# Reading substitutions in a minibinder against an ACR family protein

The target is an ACR family protein from *Methylomonas*, possibly a single domain of it. Its binding site consists mostly of loops, with a charged helical patch.

Target sequence: MHSYLSRSIFGIVFLVALNSAGASANALTEFNHQITFVDQQRIVYVAIAANESEREHGLMFRQALAEDQGMLFVYPDQSQRAVWMKNTLLALDVVFLSGDGRIAALLKDLQPCSKDPCRIYNSKVPARYILELPAGFIDKHAIKIGQTVTLP

Starting minibinder, 73 residues: MRVRLDADEDLDVSADVALRVELEAGDLPSDLVIEADSDNIDATMRETPAGERVLTIRDRDTGEEIEIVRRPR

The predicted pose of the binder on its target:
């Protein structure tokens, strides 16, 4: 199948367009790390943003995110964290995690921001990781502060 | 309004005074710790044509406002 639409989530090399079944391509996509919400026994496949450039880009310009996909932002220390939705086209839920994988704070249903200025949202507690998920995930799965996430 | 930036900088903001503070470039906004005396603080960010990032912190109760500018990398 030939596709004129550009999709970066499935291509390994030069594939701007997606033309294959997503299940067979998951090991070759950027969502190739696994986290588990322990209490819910729920697995989510995440891309990792572990340096400044990756964290700054985040999920900007992404047009789709499956229900079981997300992005894990990894920091070298545990400090208050802030996020914004600049150039983010999807509504997101945000989970702030301490270094031991405990959920320390939650933000629900953060909306896209395509035009400056964009609001800054702060965790108000120290976090070492930020997990961004499709909006509605927190409520749908009853995610609560104090629960544990196993990290890759 | 009192705003604590990173560990080395504290700012006191009086009414009707806009302050401009330059910070080292880094991850937005994870490099900046904002501590204020009030829970009624709005924070927003914009980029200038020169690539500078401007964080605006406003106290909704007093109308006091501070701008913090981060230079591009």
């Amino acid at each position: 199948m030939h596709s004129y639409l550009s999709r970066s989530i499935f291509g390994i090399v030069f594939l701007v367009a997606l033309n294959s079944a997503g299940a067979s391509a998951n090991a070759l996509t950027e969502f190739n790390h696994q986290i588990t919400f322990v209490d819910q026994q729920r697995i989510v496949y995440v891309a990792i943003a572990a340096n400044e450039s990756e964290r700054e880009h985040g999920l900007m310009f992404r047009q789709a995110l499956a229900e079981d996909q997300g992005m894990l932002f990894v920091y070298p220390d545990q400090s208050q964290r802030a996020v914004w939705m600049k150039n983010t086209l999807l509504a997101l839920d945000v989970v702030f995690l301490s270094g031991d994988g405990r959920i320390a704070a939650l933000l629900k249903d953060l909306q896209p921001c395509s035009k400056d200025p964009c609001r800054i949202y702060n965790s108000k507690v120290p976090a070492r990781y930020i997990l961004e998920l499709p909006a509605g995930f927190i409520d749908k799965h009853a995610i609560k502060i104090g629960q544990t996430v196993t990290l890759p | 309004m009192r705003v604590r930036l990173d560990a080395d900088e504290d700012l006191d903001v009086s009414a009707d005074v806009a302050l401009r503070v330059e910070l080292e470039a880094g991850d937005l906004p994870s490099d900046l710790v904002i501590e204020a005396d009030s829970d009624n603080i709005d924070a927003t960010m914009r980029e200038t044509p020169a690539g500078e990032r401007v964080l605006t912190i406003r106290d909704r109760d007093t109308g006091e406002e501070i701008e913090i500018v981060r230079r591009p990398r």

At the start, the binder's fifth strand pairs with the backbone of target Cys118 and Ile120, while binder Met45 rests against target Trp84 and Ile120. Salt bridges reach target Glu52, Arg55, Glu56 and Lys86.

All structures and binding outcomes here are computed and would need experiments to confirm them. Each trial makes substitutions in the best binder so far, called the reference.

## Trial 1

Against the reference, changing arginine 46 to leucine, arginine 53 to valine and leucine 55 to methionine likely loses on binding. In the reference, Arg46 lies against target Asp116 and Pro117, Arg53 pairs with target Glu56, and Leu55 grazes target Ile120. Valine cannot form that salt bridge, which may contribute, but the variant has no reliable pose to inspect. The reference stays.

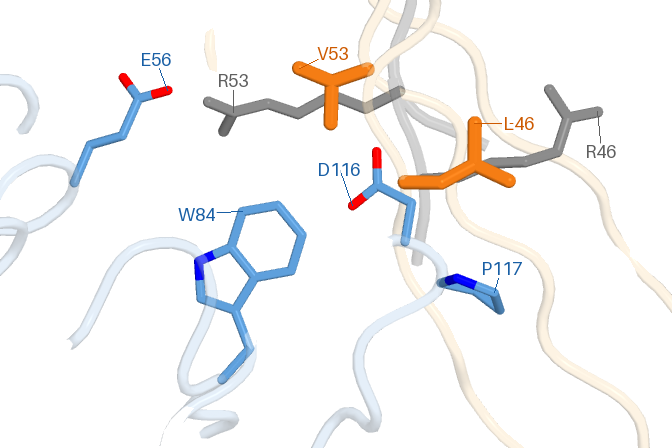
Arginine 46 to leucine and arginine 53 to valine, with old side chains gray, new ones orange, and target Glu56, Trp84, Asp116 and Pro117 blue. Here and below, any dashes link polar atoms that lie close in one sampled model; some don't hold up in repeat predictions, and the text doesn't count them.

## Trial 2

Changing aspartate 31 to asparagine and alanine 36 to serine likely makes the binder neither tighter nor looser than the reference. Neither loop position holds a steady target contact before or after. The pose shifts and binder Asp27 loses its salt bridge to target Arg55, at no evident net cost. Neither substitution is kept.

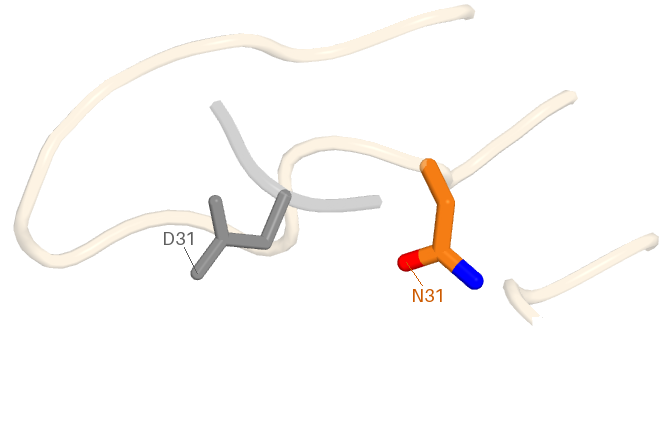
Aspartate 31 to asparagine, with the old binder overlaid on the new pose and no target residue nearby.

## Trial 3

Following alanine 15 to leucine and arginine 60 to proline, the complex shows essentially unchanged predicted binding. Neither position engages the target in either version. Binder Asp27 again loses its bridge to target Arg55, suggesting that this pairing is dispensable here. The reference stands.

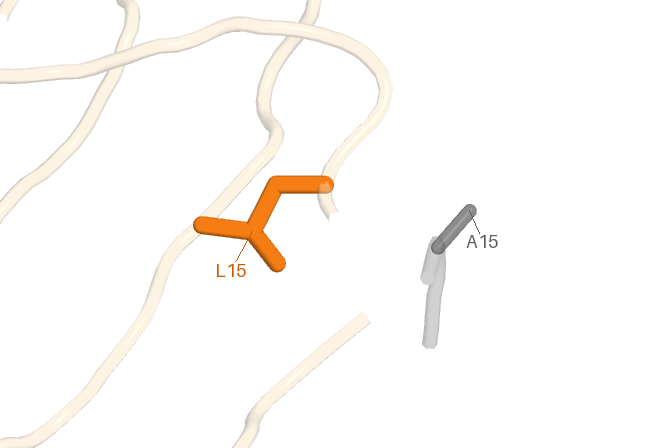
Alanine 15 to leucine, with the old binder overlaid on the new pose and no target residue in range.

## Trial 4

Judged against the reference, changing arginine 4 to glutamate, alanine 15 to leucine and valine 17 to alanine confers greatly improved predicted binding. None of these positions steadily touches the target before or after, so contacts do not explain the gain. An effect on the binder's own fold or charge is possible, but no single substitution can take the credit. All three enter the new reference.

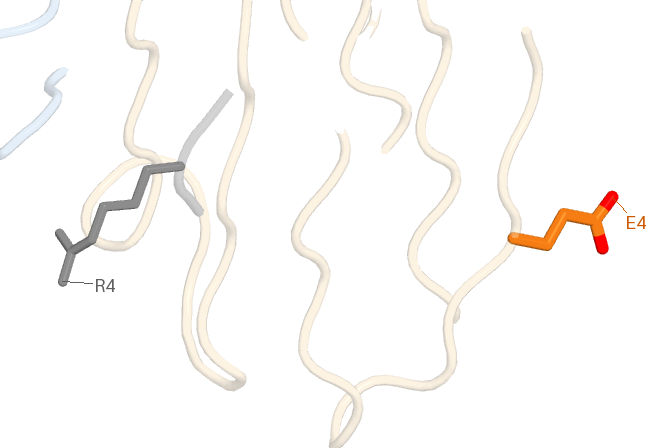
Arginine 4 to glutamate, with the old binder overlaid on the new pose and no target residue close enough to draw.

## Trial 5

Against the reference, arginine 60 to proline likely ties on binding. Neither side chain engages the target from this loop. Elsewhere, binder Asp39 gains a backbone hydrogen bond to target Lys124, and binder Thr44 meets target Arg119. Added contacts evidently need not improve a design, and the substitution is set aside.

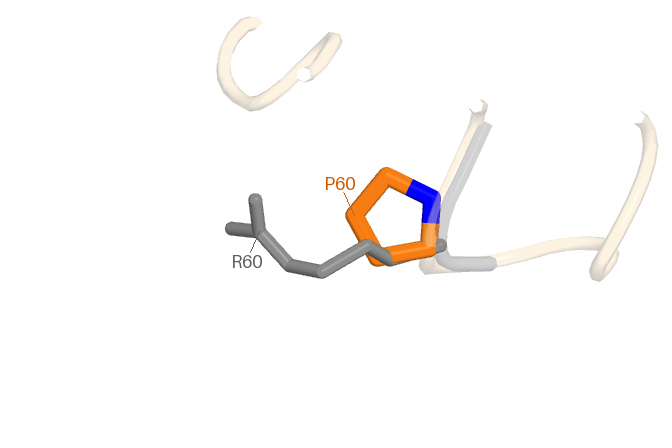
Arginine 60 to proline, with no target residue nearby.

## Trial 6

Arginine 46 to valine likely makes the binder much looser than the reference. Valine still lies against target Asp116 and Pro117, but neighboring binder Glu47 loses its salt bridge to target Lys86. The long, positive arginine may suit the acidic Asp116 and help position its own neighbor in ways a short, branched side chain cannot. Arg46 stays.

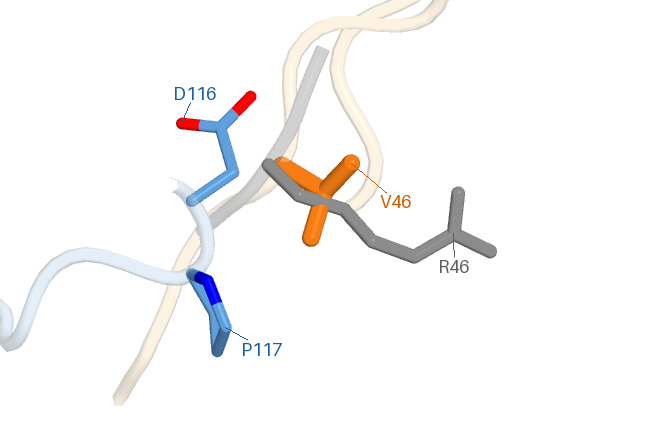
Arginine 46 to valine beside target Asp116 and Pro117.

## Trial 7

Following methionine 45 to leucine, arginine 46 to lysine and glutamate 47 to tyrosine, the complex shows severely impaired predicted binding. In the reference, Met45 contacts target Trp84, Ile120 and the Cys118 backbone, Arg46 covers target Asp116 and Pro117, and Glu47 pairs with target Lys86. The variant cannot be placed with confidence. Reshaping this stretch while removing a charge may disturb the strand pairing, though the individual effects are inseparable. None is kept.

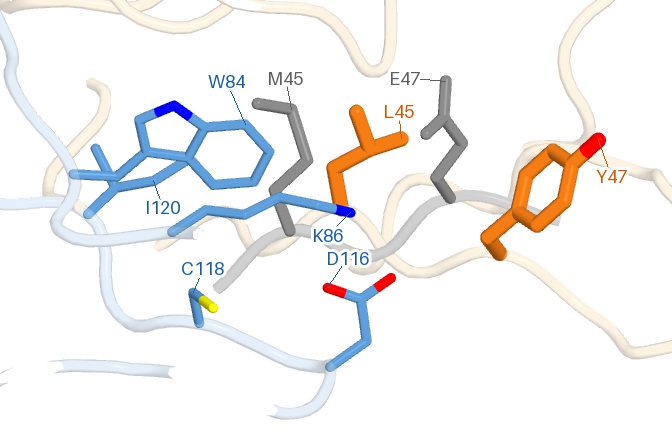
Methionine 45 to leucine and glutamate 47 to tyrosine, overlaid on the earlier pose beside target Trp84, Lys86, Asp116, Cys118 and Ile120.

## Trial 8

Judged against the reference, changing aspartate 27 to alanine, isoleucine 34 to lysine and glutamate 47 to glutamine is predicted to diminish binding sharply. Beforehand, Asp27 sits against the like-charged target Glu52, Ile34 brushes target Gln80 and Asn122, and Glu47 bridges to target Lys86. No dependable pose emerges afterward. Any relief of repulsion may be outweighed by neutralizing Glu47 or by putting a charge at a hydrophobic strand position. The reference is retained.

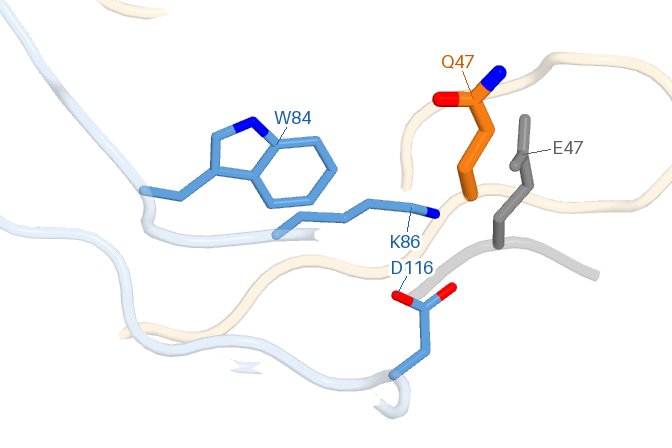
Glutamate 47 to glutamine, with target Trp84, Lys86 and Asp116.

## Trial 9

Against the reference, glycine 26 to tyrosine likely loses heavily on binding. Gly26 only grazes target Glu52, yet the variant has no trustworthy pose. The loop may lack room for a ring, or need a backbone shape that glycine adopts most easily. Gly26 stays.

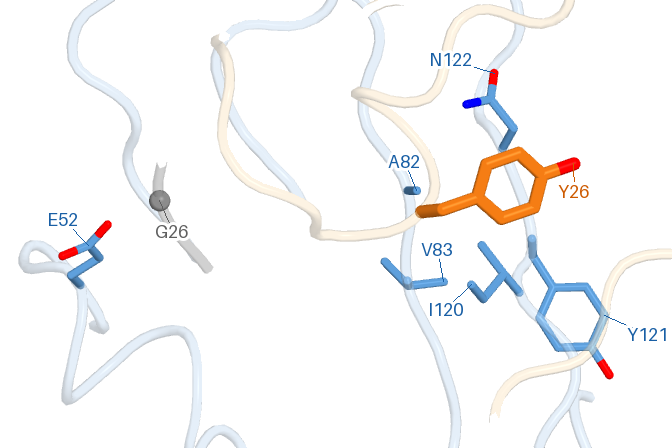
Glycine 26 to tyrosine, overlaid on the earlier pose with target Glu52, Ala82, Val83, Ile120, Tyr121 and Asn122.

## Trial 10

Aspartate 31 to asparagine likely makes the binder tighter than the reference. Aspartate has no steady partner, whereas asparagine hydrogen-bonds to target Arg81. That bond plausibly explains the gain, even though binder Glu24 now approaches the like-charged target Asp77. The same substitution forms no such bond in trial 2, so its value appears to depend on the surrounding sequence. Asn31 joins the reference.

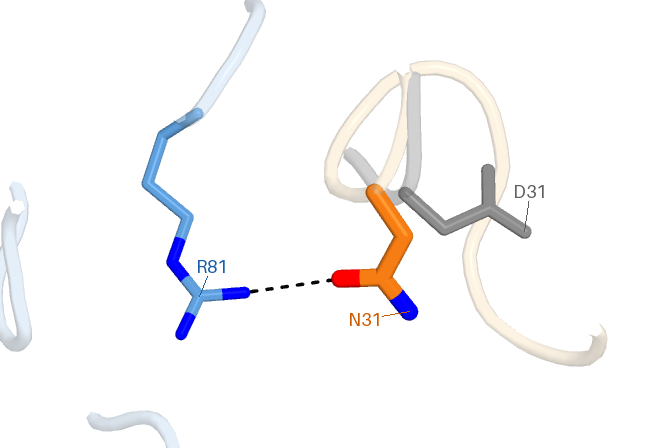
Aspartate 31 to asparagine beside target Arg81.

## Trial 11

Following serine 30 to tyrosine and arginine 53 to histidine, the complex shows greatly impaired predicted binding. Ser30 hydrogen-bonds to target Tyr75 and pairs with the backbone of target Ala82. Tyrosine packs more widely, against target Tyr75, Ala82, Val83 and Ile130, but makes neither bond. His53 scarcely reaches target Glu56, arginine's salt-bridge partner, and binder Arg73 loses its bridge to target Glu52. Although binder Leu55 now rests on target Ile120, extra packing seems a poor exchange for these polar contacts. Both substitutions are dropped.

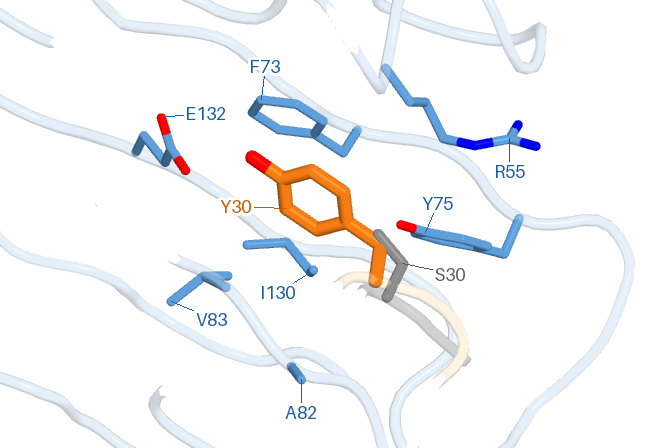
Serine 30 to tyrosine among target residues including Tyr75, Ala82, Val83 and Ile130.

## Trial 12

Judged against the reference, changing aspartate 27 to alanine, glutamate 47 to tyrosine and arginine 53 to valine confers much weaker predicted binding. Ala27 gives up a salt bridge to target Arg55 and a backbone hydrogen bond to target Glu52, while Val53 loses the bridge to target Glu56. Tyr47 keeps the backbone bond to target Asp116 and adds packing against target Trp84 and Lys86. Releasing the charged helical patch probably outweighs that addition. The reference holds.

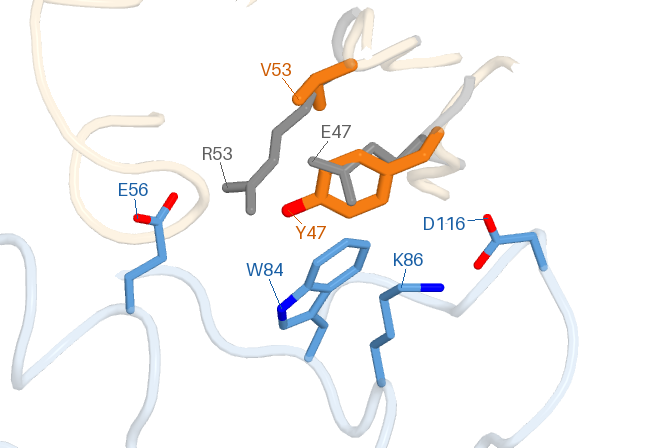
Glutamate 47 to tyrosine and arginine 53 to valine, with target Glu56, Trp84, Lys86 and Asp116.

## Trial 13

Against the reference, changing glycine 26 to alanine and threonine 44 to serine likely loses on binding by a wide margin. Position 26 skims target Glu52 either way. Thr44 sits against target Cys118, whereas serine, a methyl group smaller, only brushes target residues Pro117 through Ile120. Looser packing could be responsible, as could losing glycine's flexibility, which would also fit trial 9. Neither substitution is kept.

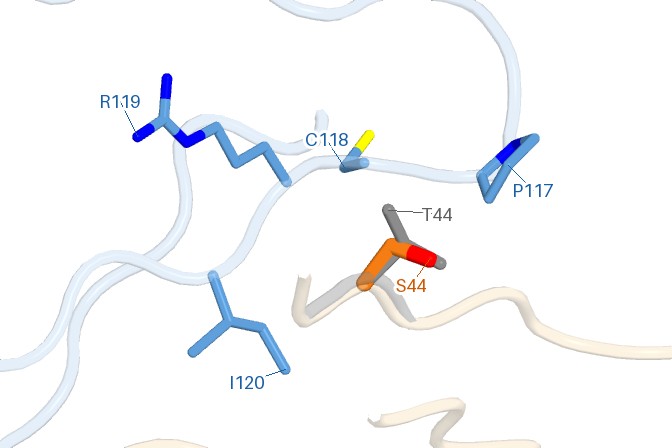
Threonine 44 to serine beside target Pro117, Cys118, Arg119 and Ile120.

## Trial 14

Changing glutamate 22 to arginine and arginine 60 to proline likely makes the binder tighter than the reference. Neither position has a steady target partner before or after, leaving the gain unexplained by contacts. The tie for Pro60 alone points toward Arg22 or the combination, but that comparison uses an earlier reference. Both substitutions are carried forward.

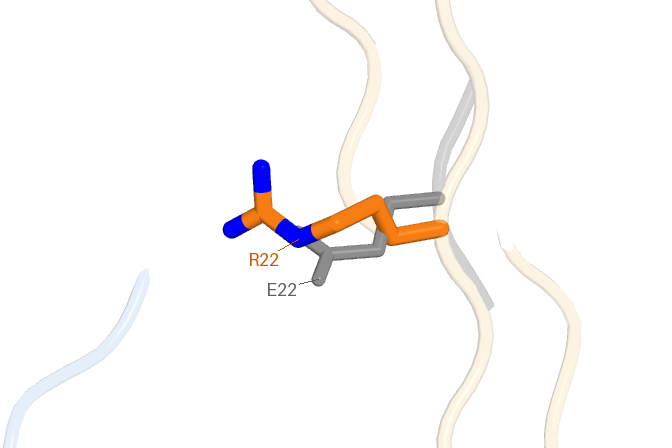
Glutamate 22 to arginine, with no target residue in range.

## Trial 15

Following aspartate 39 to leucine and arginine 46 to leucine, the complex shows impaired predicted binding. Leu39 loses aspartate's backbone hydrogen bond to target Lys124. Leu46 preserves the packing against target Asp116 and Pro117, but offers no positive charge. Either loss may matter, and the reference stays.

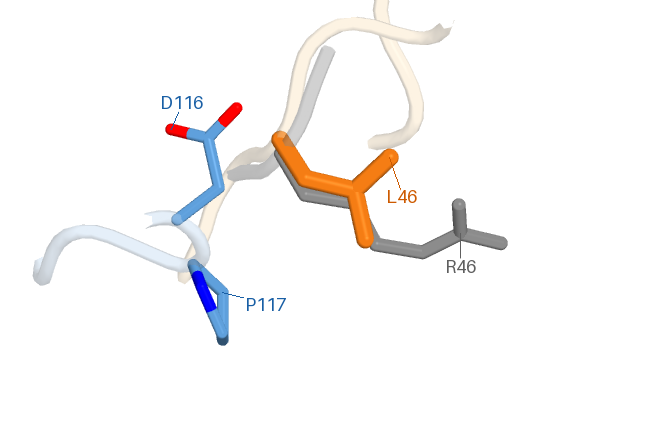
Arginine 46 to leucine beside target Asp116 and Pro117.

## Trial 16

Judged against the reference, changing threonine 44 to histidine and arginine 46 to tyrosine confers diminished predicted binding. His44 still contacts target Pro117, Cys118 and Arg119, and Tyr46 still meets target Asp116 and Pro117. However, binder Glu47 loses both its bridge to target Lys86 and its backbone bond to target Asp116. As in trial 6, the cost may arise at an unchanged neighbor. Neither substitution is kept.

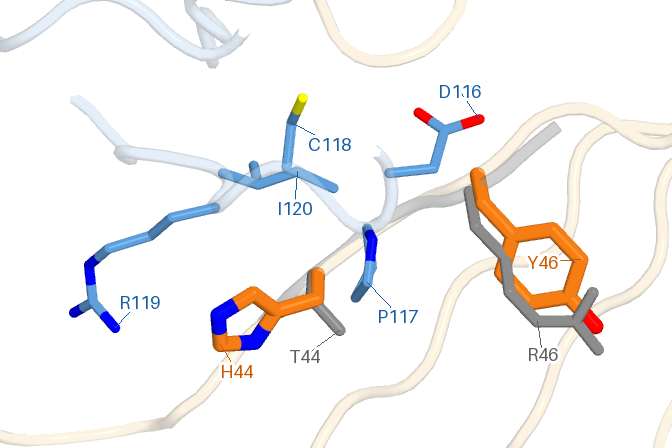
Threonine 44 to histidine and arginine 46 to tyrosine along target residues Asp116 through Ile120.

## The resulting design

The best design is the reference established in trial 14: MRVELDADEDLDVSLDAALRVRLEAGDLPSNLVIEADSDNIDATMRETPAGERVLTIRDPDTGEEIEIVRRPR

It carries Glu4, Leu15, Ala17, Arg22, Asn31 and Pro60. Its interface is modelled with confidence, and it is predicted to bind far better than the start. The bond from Asn31 to target Arg81 is no longer among its steady contacts.

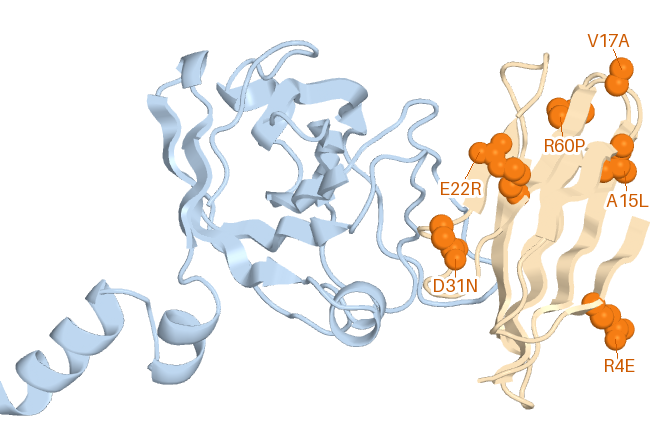
The whole final complex, with the target pale blue, the binder pale orange and side chains that differ from the start as orange spheres.

## What this target wants from a binder

The predictions favor a binder strand whose Ala43 and Met45 pair with the backbone of target Ile120 and Cys118. Along it, they favor threonine for packing at 44, a flexible hydrophobic methionine at 45, a long positive side chain at 46 and an acid at 47 facing target Lys86. Of these, only Arg46 is tested alone.

In the binder's loop, they favor glycine at 26, proline at 29 against the target's hydrophobic residues, and a small hydrogen-bonding serine at 30. Binder Asp27, Arg53 and Arg73 complement target Arg55, Glu56 and Glu52, respectively, though the first pairing appears dispensable.

The predictions discourage bulk at 26, uncharged replacements at 46, and trading polar bonds for extra packing. Every computed gain comes from positions that previously lacked a steady target contact, which favors preserving the central interface and varying the residues outside it.